Interviewer: The target is small ribosomal subunit protein bS16, from the Terrabacteria group: MAVRIRLKRFGAKKQPSYRFVVADSREARNGKYIEALGYYNPMTEPATIVVDAEKTREWIKNGALPTESVRMLLVRAGIWDQVKGGRREGSPAKAAEMAAPNATATEAGRPPEA

The starting binder is a nanobody, numbered sequentially along its chain: QVQLVESGGGLVQAGGSLRLSCAASGRTSSLVTMGWFRQAPGKEREFVAAILSYSGNTYYADSVKGRFTISRDNAKNTVYLQMNSLKPEDTAVYYCAAAKRVYVPPGRPEDYSYWGQGTQVTVSS

In silico complex, binder last:
Amino acid sequence: MAVRIRLKRFGAKKQPSYRFVVADSREARNGKYIEALGYYNPMTEPATIVVDAEKTREWIKNGALPTESVRMLLVRAGIWDQVKGGRREGSPAKAAEMAAPNATATEAGRPPEA
Amino acid sequence: QVQLVESGGGLVQAGGSLRLSCAASGRTSSLVTMGWFRQAPGKEREFVAAILSYSGNTYYADSVKGRFTISRDNAKNTVYLQMNSLKPEDTAVYYCAAAKRVYVPPGRPEDYSYWGQGTQVTVSS
């Protein structure tokens, strides 16, 4: 499994903003992505989280693996239990088929968070 | 292609109760956030309450917490606002609104793409 849902950084060095993106785990963190699912702006008061819940659930159902940072933000947005529920149905690992043909099962060179 | 229709507004004495309804029609399967806003004469539109369709999580403005309850009937694509212990300050046009994405916080009017026509609530002292 090599498809991840992760944060892609945008904005200036002192004004970070992030996009929730679906990407091949072999791509650089700020490299190419397959699809955007929303954004996170920690600089607003209160912080802003915007997420396409239907698309996020479908990617997770098909085997995409959210990073710990993404999971925590999905919990904060109140949708983690619903989007993770797609995996509970024994979903096929179709995310690699929906993504680029070079997808792999694990991230290389980085220890897993959970 | 989403239409929202409010009902249930009216005149009520202070301390009374009203229940507002918002029926959604059209391509409603894509709606993930529904909520209520209100606007009194001469004031800006303000957030009242919202519910997330997936989690059922609810959000309330501080001014209505403990008095108002938002709920949803999944089968009827209808959202309700139960308003108890009404005060003259609650007098406003109440609008139903809906969005296709989850917004946190859900209280910004500009994040909602669909709006009803509004229903008048008047609370007399």

Designer: All structures and outcomes here are a structural model's predictions, unverified by measurement.

Interviewer: The first trial is S55N+V102L. What do those binder residues touch?

Designer: Ser55 in CDR2 hydrogen-bonds to the backbone of target Gly78. Val102 in CDR3 shares a backbone hydrogen bond with target Val51 and rests against Ile79. The variant is less likely to bind, by the model. It has no reliable pose, so neither mutation can be singled out.

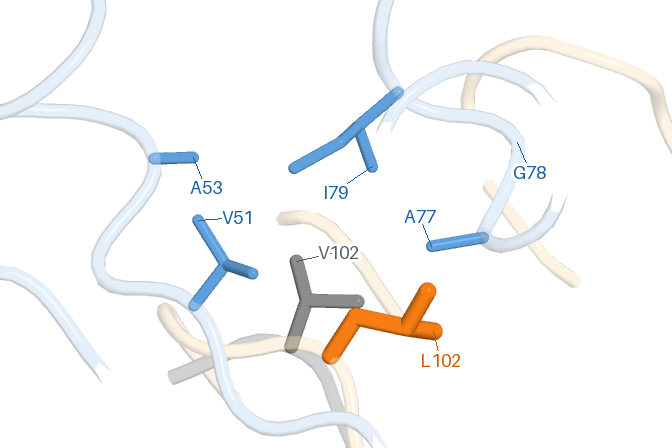
V102L near target Val51 and Ile79, with the old side chain in gray, the new in orange and target residues in blue. Throughout, dashed lines are the polar contacts of just the one model drawn; the text goes by what most predictions agree on, which may be fewer bonds.

Interviewer: What about Y54K+Y59F, both in the binder's CDR2?

Designer: Tyr54 lies against target Ala53 and Gln82, with a backbone hydrogen bond to the latter, while Tyr59 grazes Ala77. Predicted binding becomes less likely, and the pose is uncertain. Trading a ring for flexible, charged lysine may cost packing, but that is a guess.

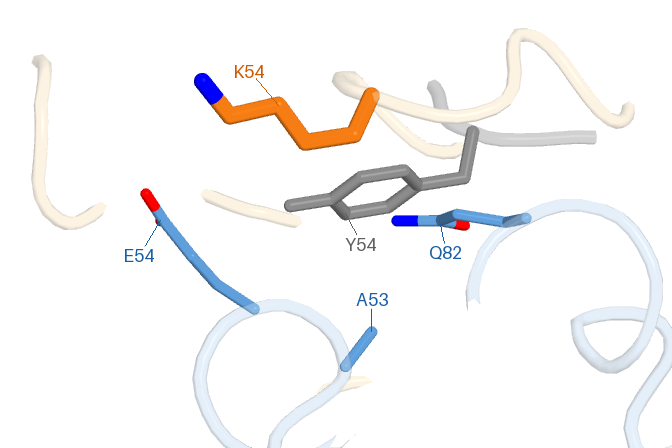
Y54K beside target Ala53, Glu54 and Gln82.

Interviewer: And Y54F+P105D?

Designer: This alters the same tyrosine along with Pro105 in CDR3, which sits against target Pro46. The model rates binding less likely and settles on no pose. Phenylalanine removes only a hydroxyl, making aspartate the more drastic change, though their effects aren't separated.

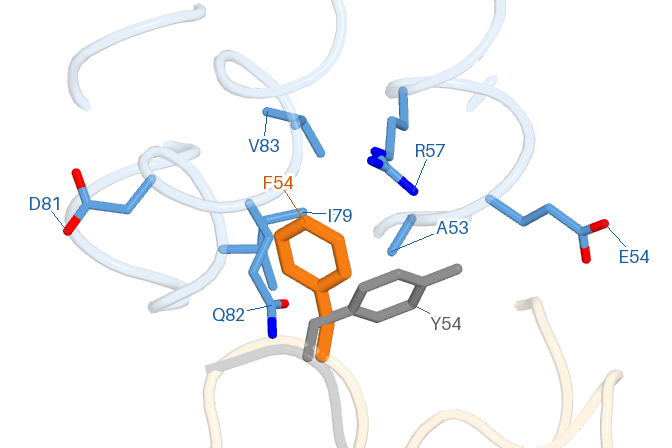
Y54F, laid onto the earlier pose, near target Ala53, Ile79 and Gln82.

Interviewer: What does P105E do alone?

Designer: It replaces the binder's ring against target Pro46 with an acid. This variant is less likely to bind, by the model, and cannot be placed with confidence. Proline stiffens a loop and offers a nonpolar surface, and glutamate probably supplies neither benefit.

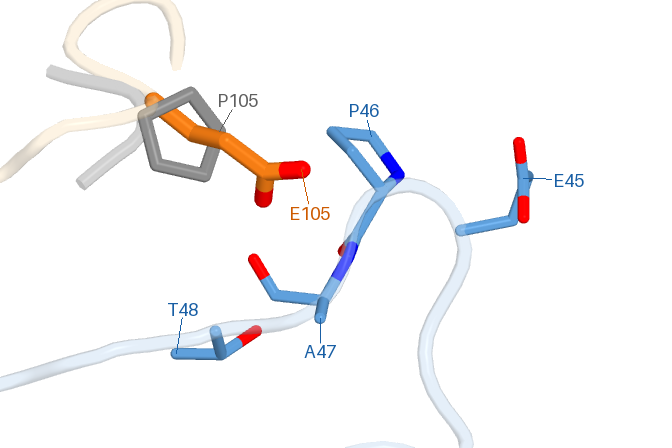
P105E, laid onto the earlier pose, near target Glu45 and Pro46.

Interviewer: Suppose the mutations are V104F+P105V.

Designer: Besides Pro105 on target Pro46, that changes CDR3's Val104, which bonds backbone to backbone with target Ile49 and touches Ala77. The predicted chance of binding falls, with no dependable pose. Both replacements are hydrophobic, so nonpolar character alone seems insufficient here.

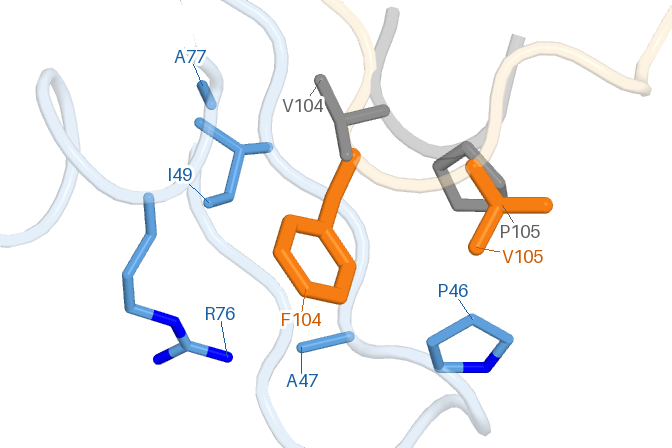
V104F+P105V near target Pro46, Ile49 and Ala77.

Interviewer: How does S55Y+N57I fare in CDR2?

Designer: Binder Ser55 has its bond to target Gly78, and binder Asn57 just brushes that glycine. The variant is about as likely to bind as before, by the model. Its pose is too uncertain to interpret, and the starting sequence remains the working design.

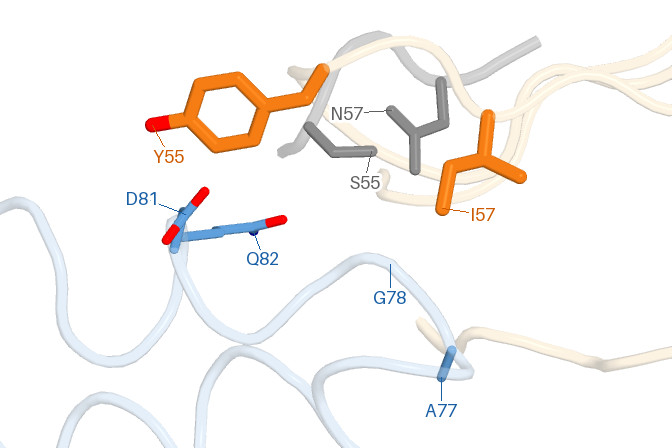
S55Y+N57I near target Ala77, Gly78 and Gln82.

Interviewer: What happens with Y103I?

Designer: Tyr103 in CDR3 packs against target Val50. With isoleucine, the nanobody is far more likely to bind, by the model, and this becomes the working design. Ile103 still meets Val50, but the pose shifts: binder Asp111 gains a hydrogen bond to target Tyr39, and Ser55 loses its bond to Gly78. Beta-branched residues favor an extended backbone, so isoleucine may help CDR3 lie along the target's strand.

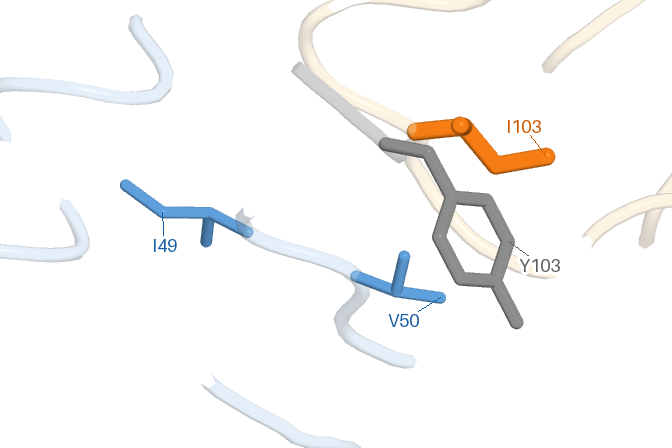
Y103I beside target Ile49 and Val50, with the old binder laid onto the new pose.

Interviewer: From there, what about Y54N+V102K?

Designer: Binder Tyr54 covers target Ala53 and Gln82, and Val102 adjoins Val51 and Ile79. Binding becomes far less likely in the prediction, and no trustworthy pose emerges. Lysine's charge may be unwelcome among those nonpolar residues, although the tyrosine is removed at the same time.

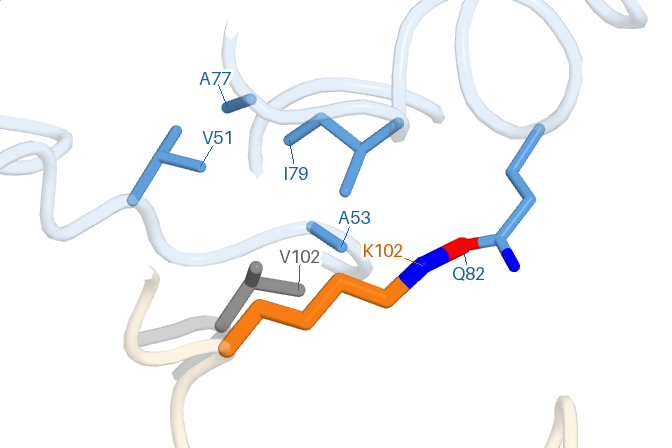
V102K near target Val51, Ala53 and Ile79.

Interviewer: And V104L?

Designer: Binder Val104 pairs with target Ile49's backbone and touches Ala77. Leucine leaves the design less likely to bind, by the model. Both contacts survive, and binder Tyr54 even gains one with Ile79, so the contacts don't explain the decline.

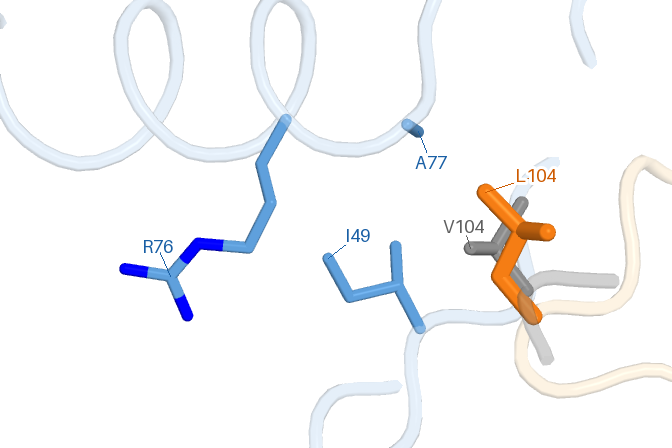
V104L near target Ile49, Arg76 and Ala77.

Interviewer: What if the trial is V102L+V104L?

Designer: These two binder valines hold the backbone bonds to target Val51 and Ile49, and rest on Ile79 and Ala77. The model finds the pair far less likely to bind. Those contacts all persist, and Leu102 adds packing against Val51, so more contact need not mean a better fit.

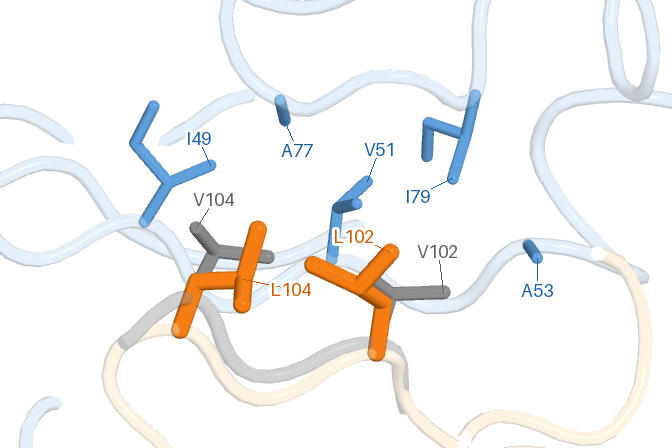
V102L+V104L near target Ile49, Val51, Ala77 and Ile79.

Interviewer: How about V102L by itself?

Designer: Only the valine that bonds to target Val51 and touches Ile79 changes. The result is far less likely to bind, by the model, so this mutation suffices for a large loss. Leu102 keeps both contacts and also leans on Val51. Its forked shape may suit the site poorly, but the contacts show no clear cause.

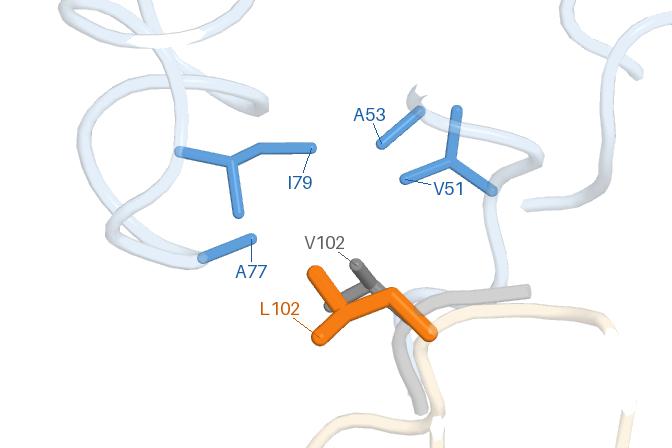
V102L near target Val51, Ala53 and Ile79.

Interviewer: What does S55V+N57R do?

Designer: In the working design, binder Ser55 only skims target Gly78, and Asn57 has no consistent partner. The pair is more likely to bind, by the model, and is carried forward. In a shifted pose, Val55 packs against Gly78 and Ile79, binder Arg57 lightly touches Ala77 and Gly78, and Tyr54 reaches Ile79. Better nonpolar coverage of Ile79 may help, though neither mutation is isolated.

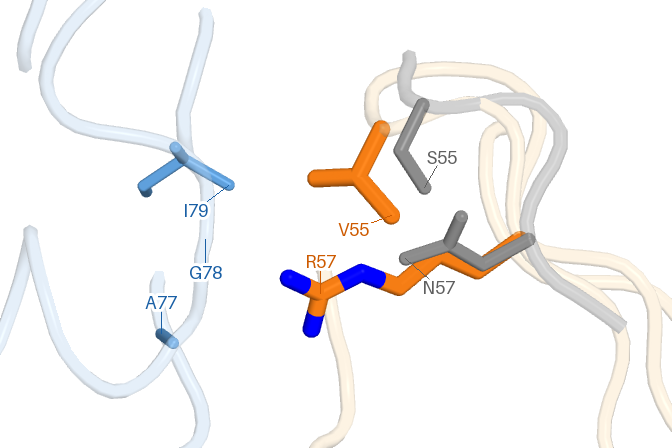
S55V+N57R near target Ala77, Gly78 and Ile79, with the old binder laid onto the new pose.

Interviewer: And V104L on this background?

Designer: Binder Val104 still has target Ile49 and Ala77 as partners. Here the model makes binding far less likely. Leucine retains both, but the pose moves, parting binder Val55 from Ile79 and Ile103 from Val50. The longer side chain may be accommodated at its neighbors' expense.

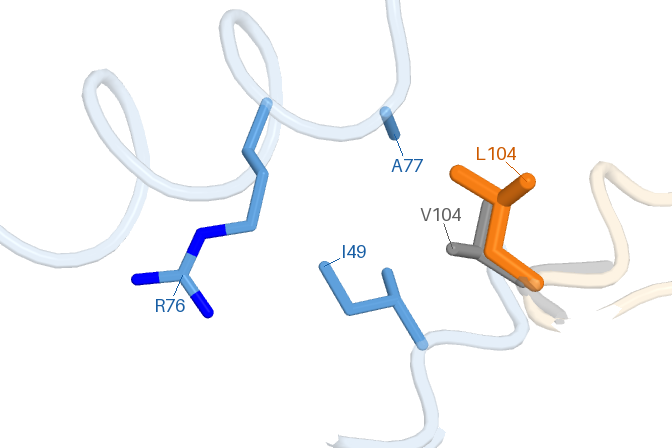
V104L near target Ile49 and Ala77, with the old binder laid onto the new pose.

Interviewer: What about V102L+V104L with the altered CDR2?

Designer: The valines again pair with target Val51 and Ile49, beside Ile79 and Ala77. The variant is far less likely to bind, by the model, and has no well-defined pose. The CDR2 mutations apparently cannot compensate for the leucines.

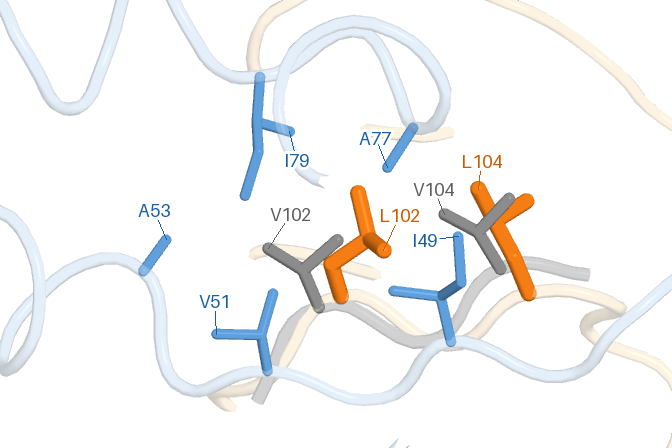
V102L+V104L near target Ile49, Val51, Ala77 and Ile79.

Interviewer: How does Y54N+V102F turn out?

Designer: Binder Tyr54 lies on target Ala53, Ile79 and Gln82, while Val102 bonds to Val51 and touches Ile79. Predicted binding becomes more likely, making this the working design. Phe102 keeps the backbone bond and packs against Val51, Ala53, Ile79, Gln82 and Val83, whereas Asn54 just grazes Gln82.

The pose shifts too. Binder Val32 in CDR1 meets Ala53, Val55 moves from Gly78 and Ile79 to Gln82, and binder Arg57 hydrogen-bonds to Ala77's backbone. The new ring seems to take over the patch that tyrosine vacates, so the mutations may depend on each other.

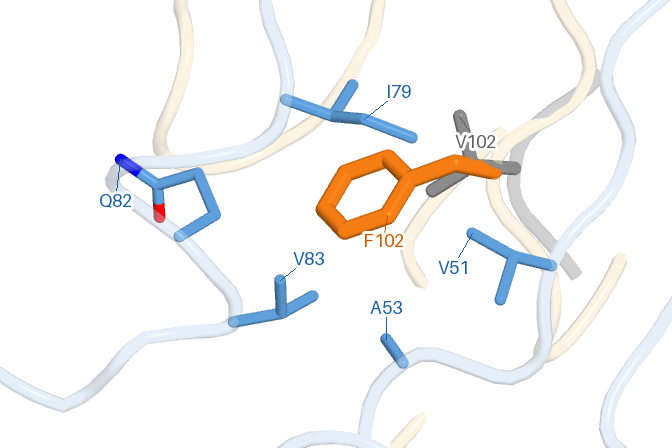
V102F among target Val51, Ala53, Ile79, Gln82 and Val83.

Interviewer: What about F102W+I103F?

Designer: Binder Phe102 occupies that patch, and Ile103 rests on target Val50. The variant is far less likely to bind, by the model. Trp102 keeps the backbone bond but trades packing on Val51 for the target's Arg57, and Phe103 stays on Val50. Binder Lys100 loses a backbone bond with Ala53, and Asp111 stops packing on Tyr39. The extra bulk, from either mutation or both, may unseat the loop.

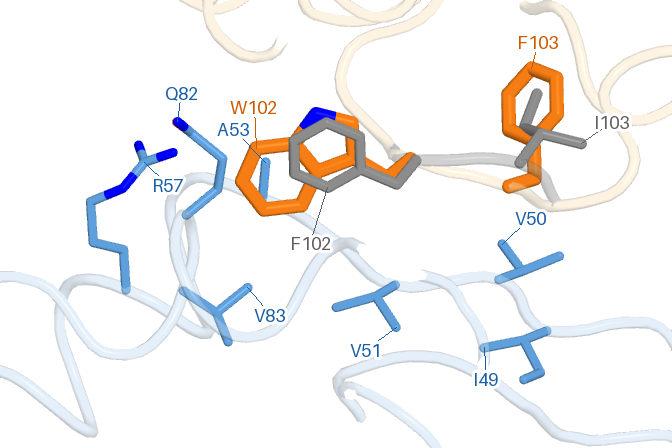
F102W+I103F near target Val50, Val51, Arg57 and Val83.

Interviewer: And V104T?

Designer: Threonine resembles the valine beside target Ile49 and Ala77, with a hydroxyl replacing one methyl. By the model, binding is less likely. Thr104 keeps the backbone pairing and adds a hydrogen bond to Ile49's backbone, but no longer packs on Ala77. Binder Lys100 also loses its bond with Ala53, and Phe102 its contact with Val83. The added bond probably doesn't repay the lost nonpolar packing.

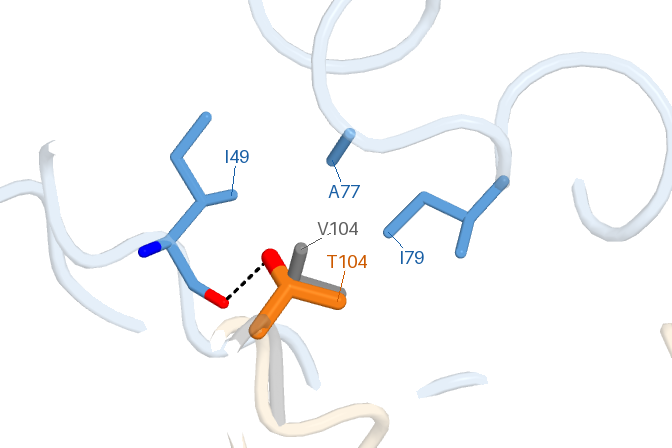
V104T near target Ile49, Ala77 and Ile79.

Interviewer: What happens with F102I+P105Y?

Designer: Binder Phe102 spans the patch from target Val51 to Val83, and Pro105 meets Pro46. The model judges this pair far less likely to bind. Ile102 keeps its predecessor's contacts except Val83, and Tyr105 still touches Pro46. As the pose shifts, binder Asn54 gains packing on Gln82, and Val104 on Ile49 and Ile79, but Val32 and Lys100 both lose Ala53. Either the shorter reach or the missing proline could be responsible.

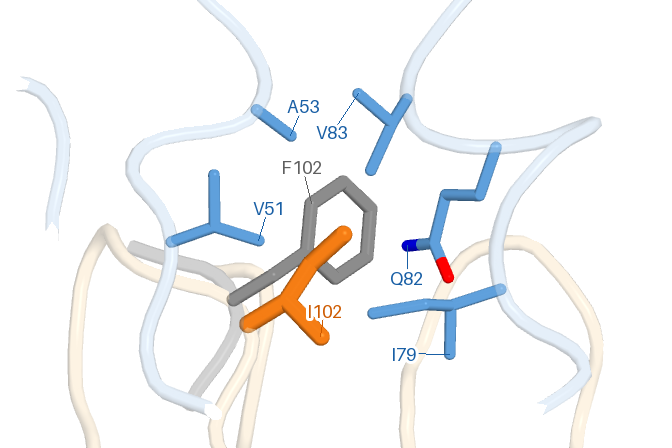
F102I near target Val51, Ile79 and Val83, with the old binder laid onto the new pose.

Interviewer: Which design comes out best overall?

Designer: The one carrying Y54N+S55V+N57R+V102F+Y103I. It has a confidently predicted interface and is far more likely to bind than the start, by the model.

Its sequence is: QVQLVESGGGLVQAGGSLRLSCAASGRTSSLVTMGWFRQAPGKEREFVAAILSNVGRTYYADSVKGRFTISRDNAKNTVYLQMNSLKPEDTAVYYCAAAKRFIVPPGRPEDYSYWGQGTQVTVSS

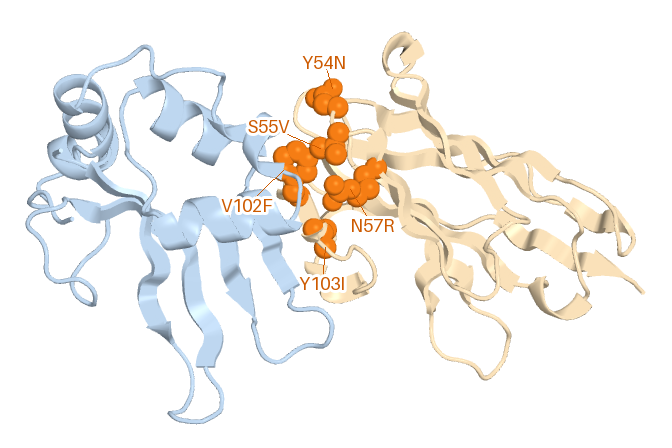
The final complex, with the target in pale blue, the binder in pale orange and side chains that differ from the start as orange spheres.

Interviewer: So what does this target want from a binder?

Designer: The predictions favor an extended CDR3, with the backbones of binder Lys100, Phe102 and Val104 hydrogen-bonded to target Ala53, Val51 and Ile49. Position 102 does best with phenylalanine reaching toward Ile79 and Val83, at least with the smaller asparagine at 54. Isoleucine is preferred at 103 against Val50, compact nonpolar valine at 104 against Ala77, and proline at 105 against Pro46.

Around that core, binder Val32 meets Ala53, and Arg101 lies along Val50, Val51 and Asp52. Binder Arg108 and Asp111 hydrogen-bond to Tyr39, though none of those four positions is varied. In CDR2, the favored pair is Val55 against Gln82 and Arg57 bonded to Ala77's backbone.

The predictions argue against leucine at binder position 102 or 104, threonine at 104, a return to tyrosine at 103 and glutamate at 105. Lysine, tryptophan or isoleucine at 102, phenylalanine at 103 or 104, and other replacements for Pro105 also fare poorly, but only appear alongside another mutation. The model seems to reward side chains whose shape keeps the whole loop seated, and an added contact does not guarantee that.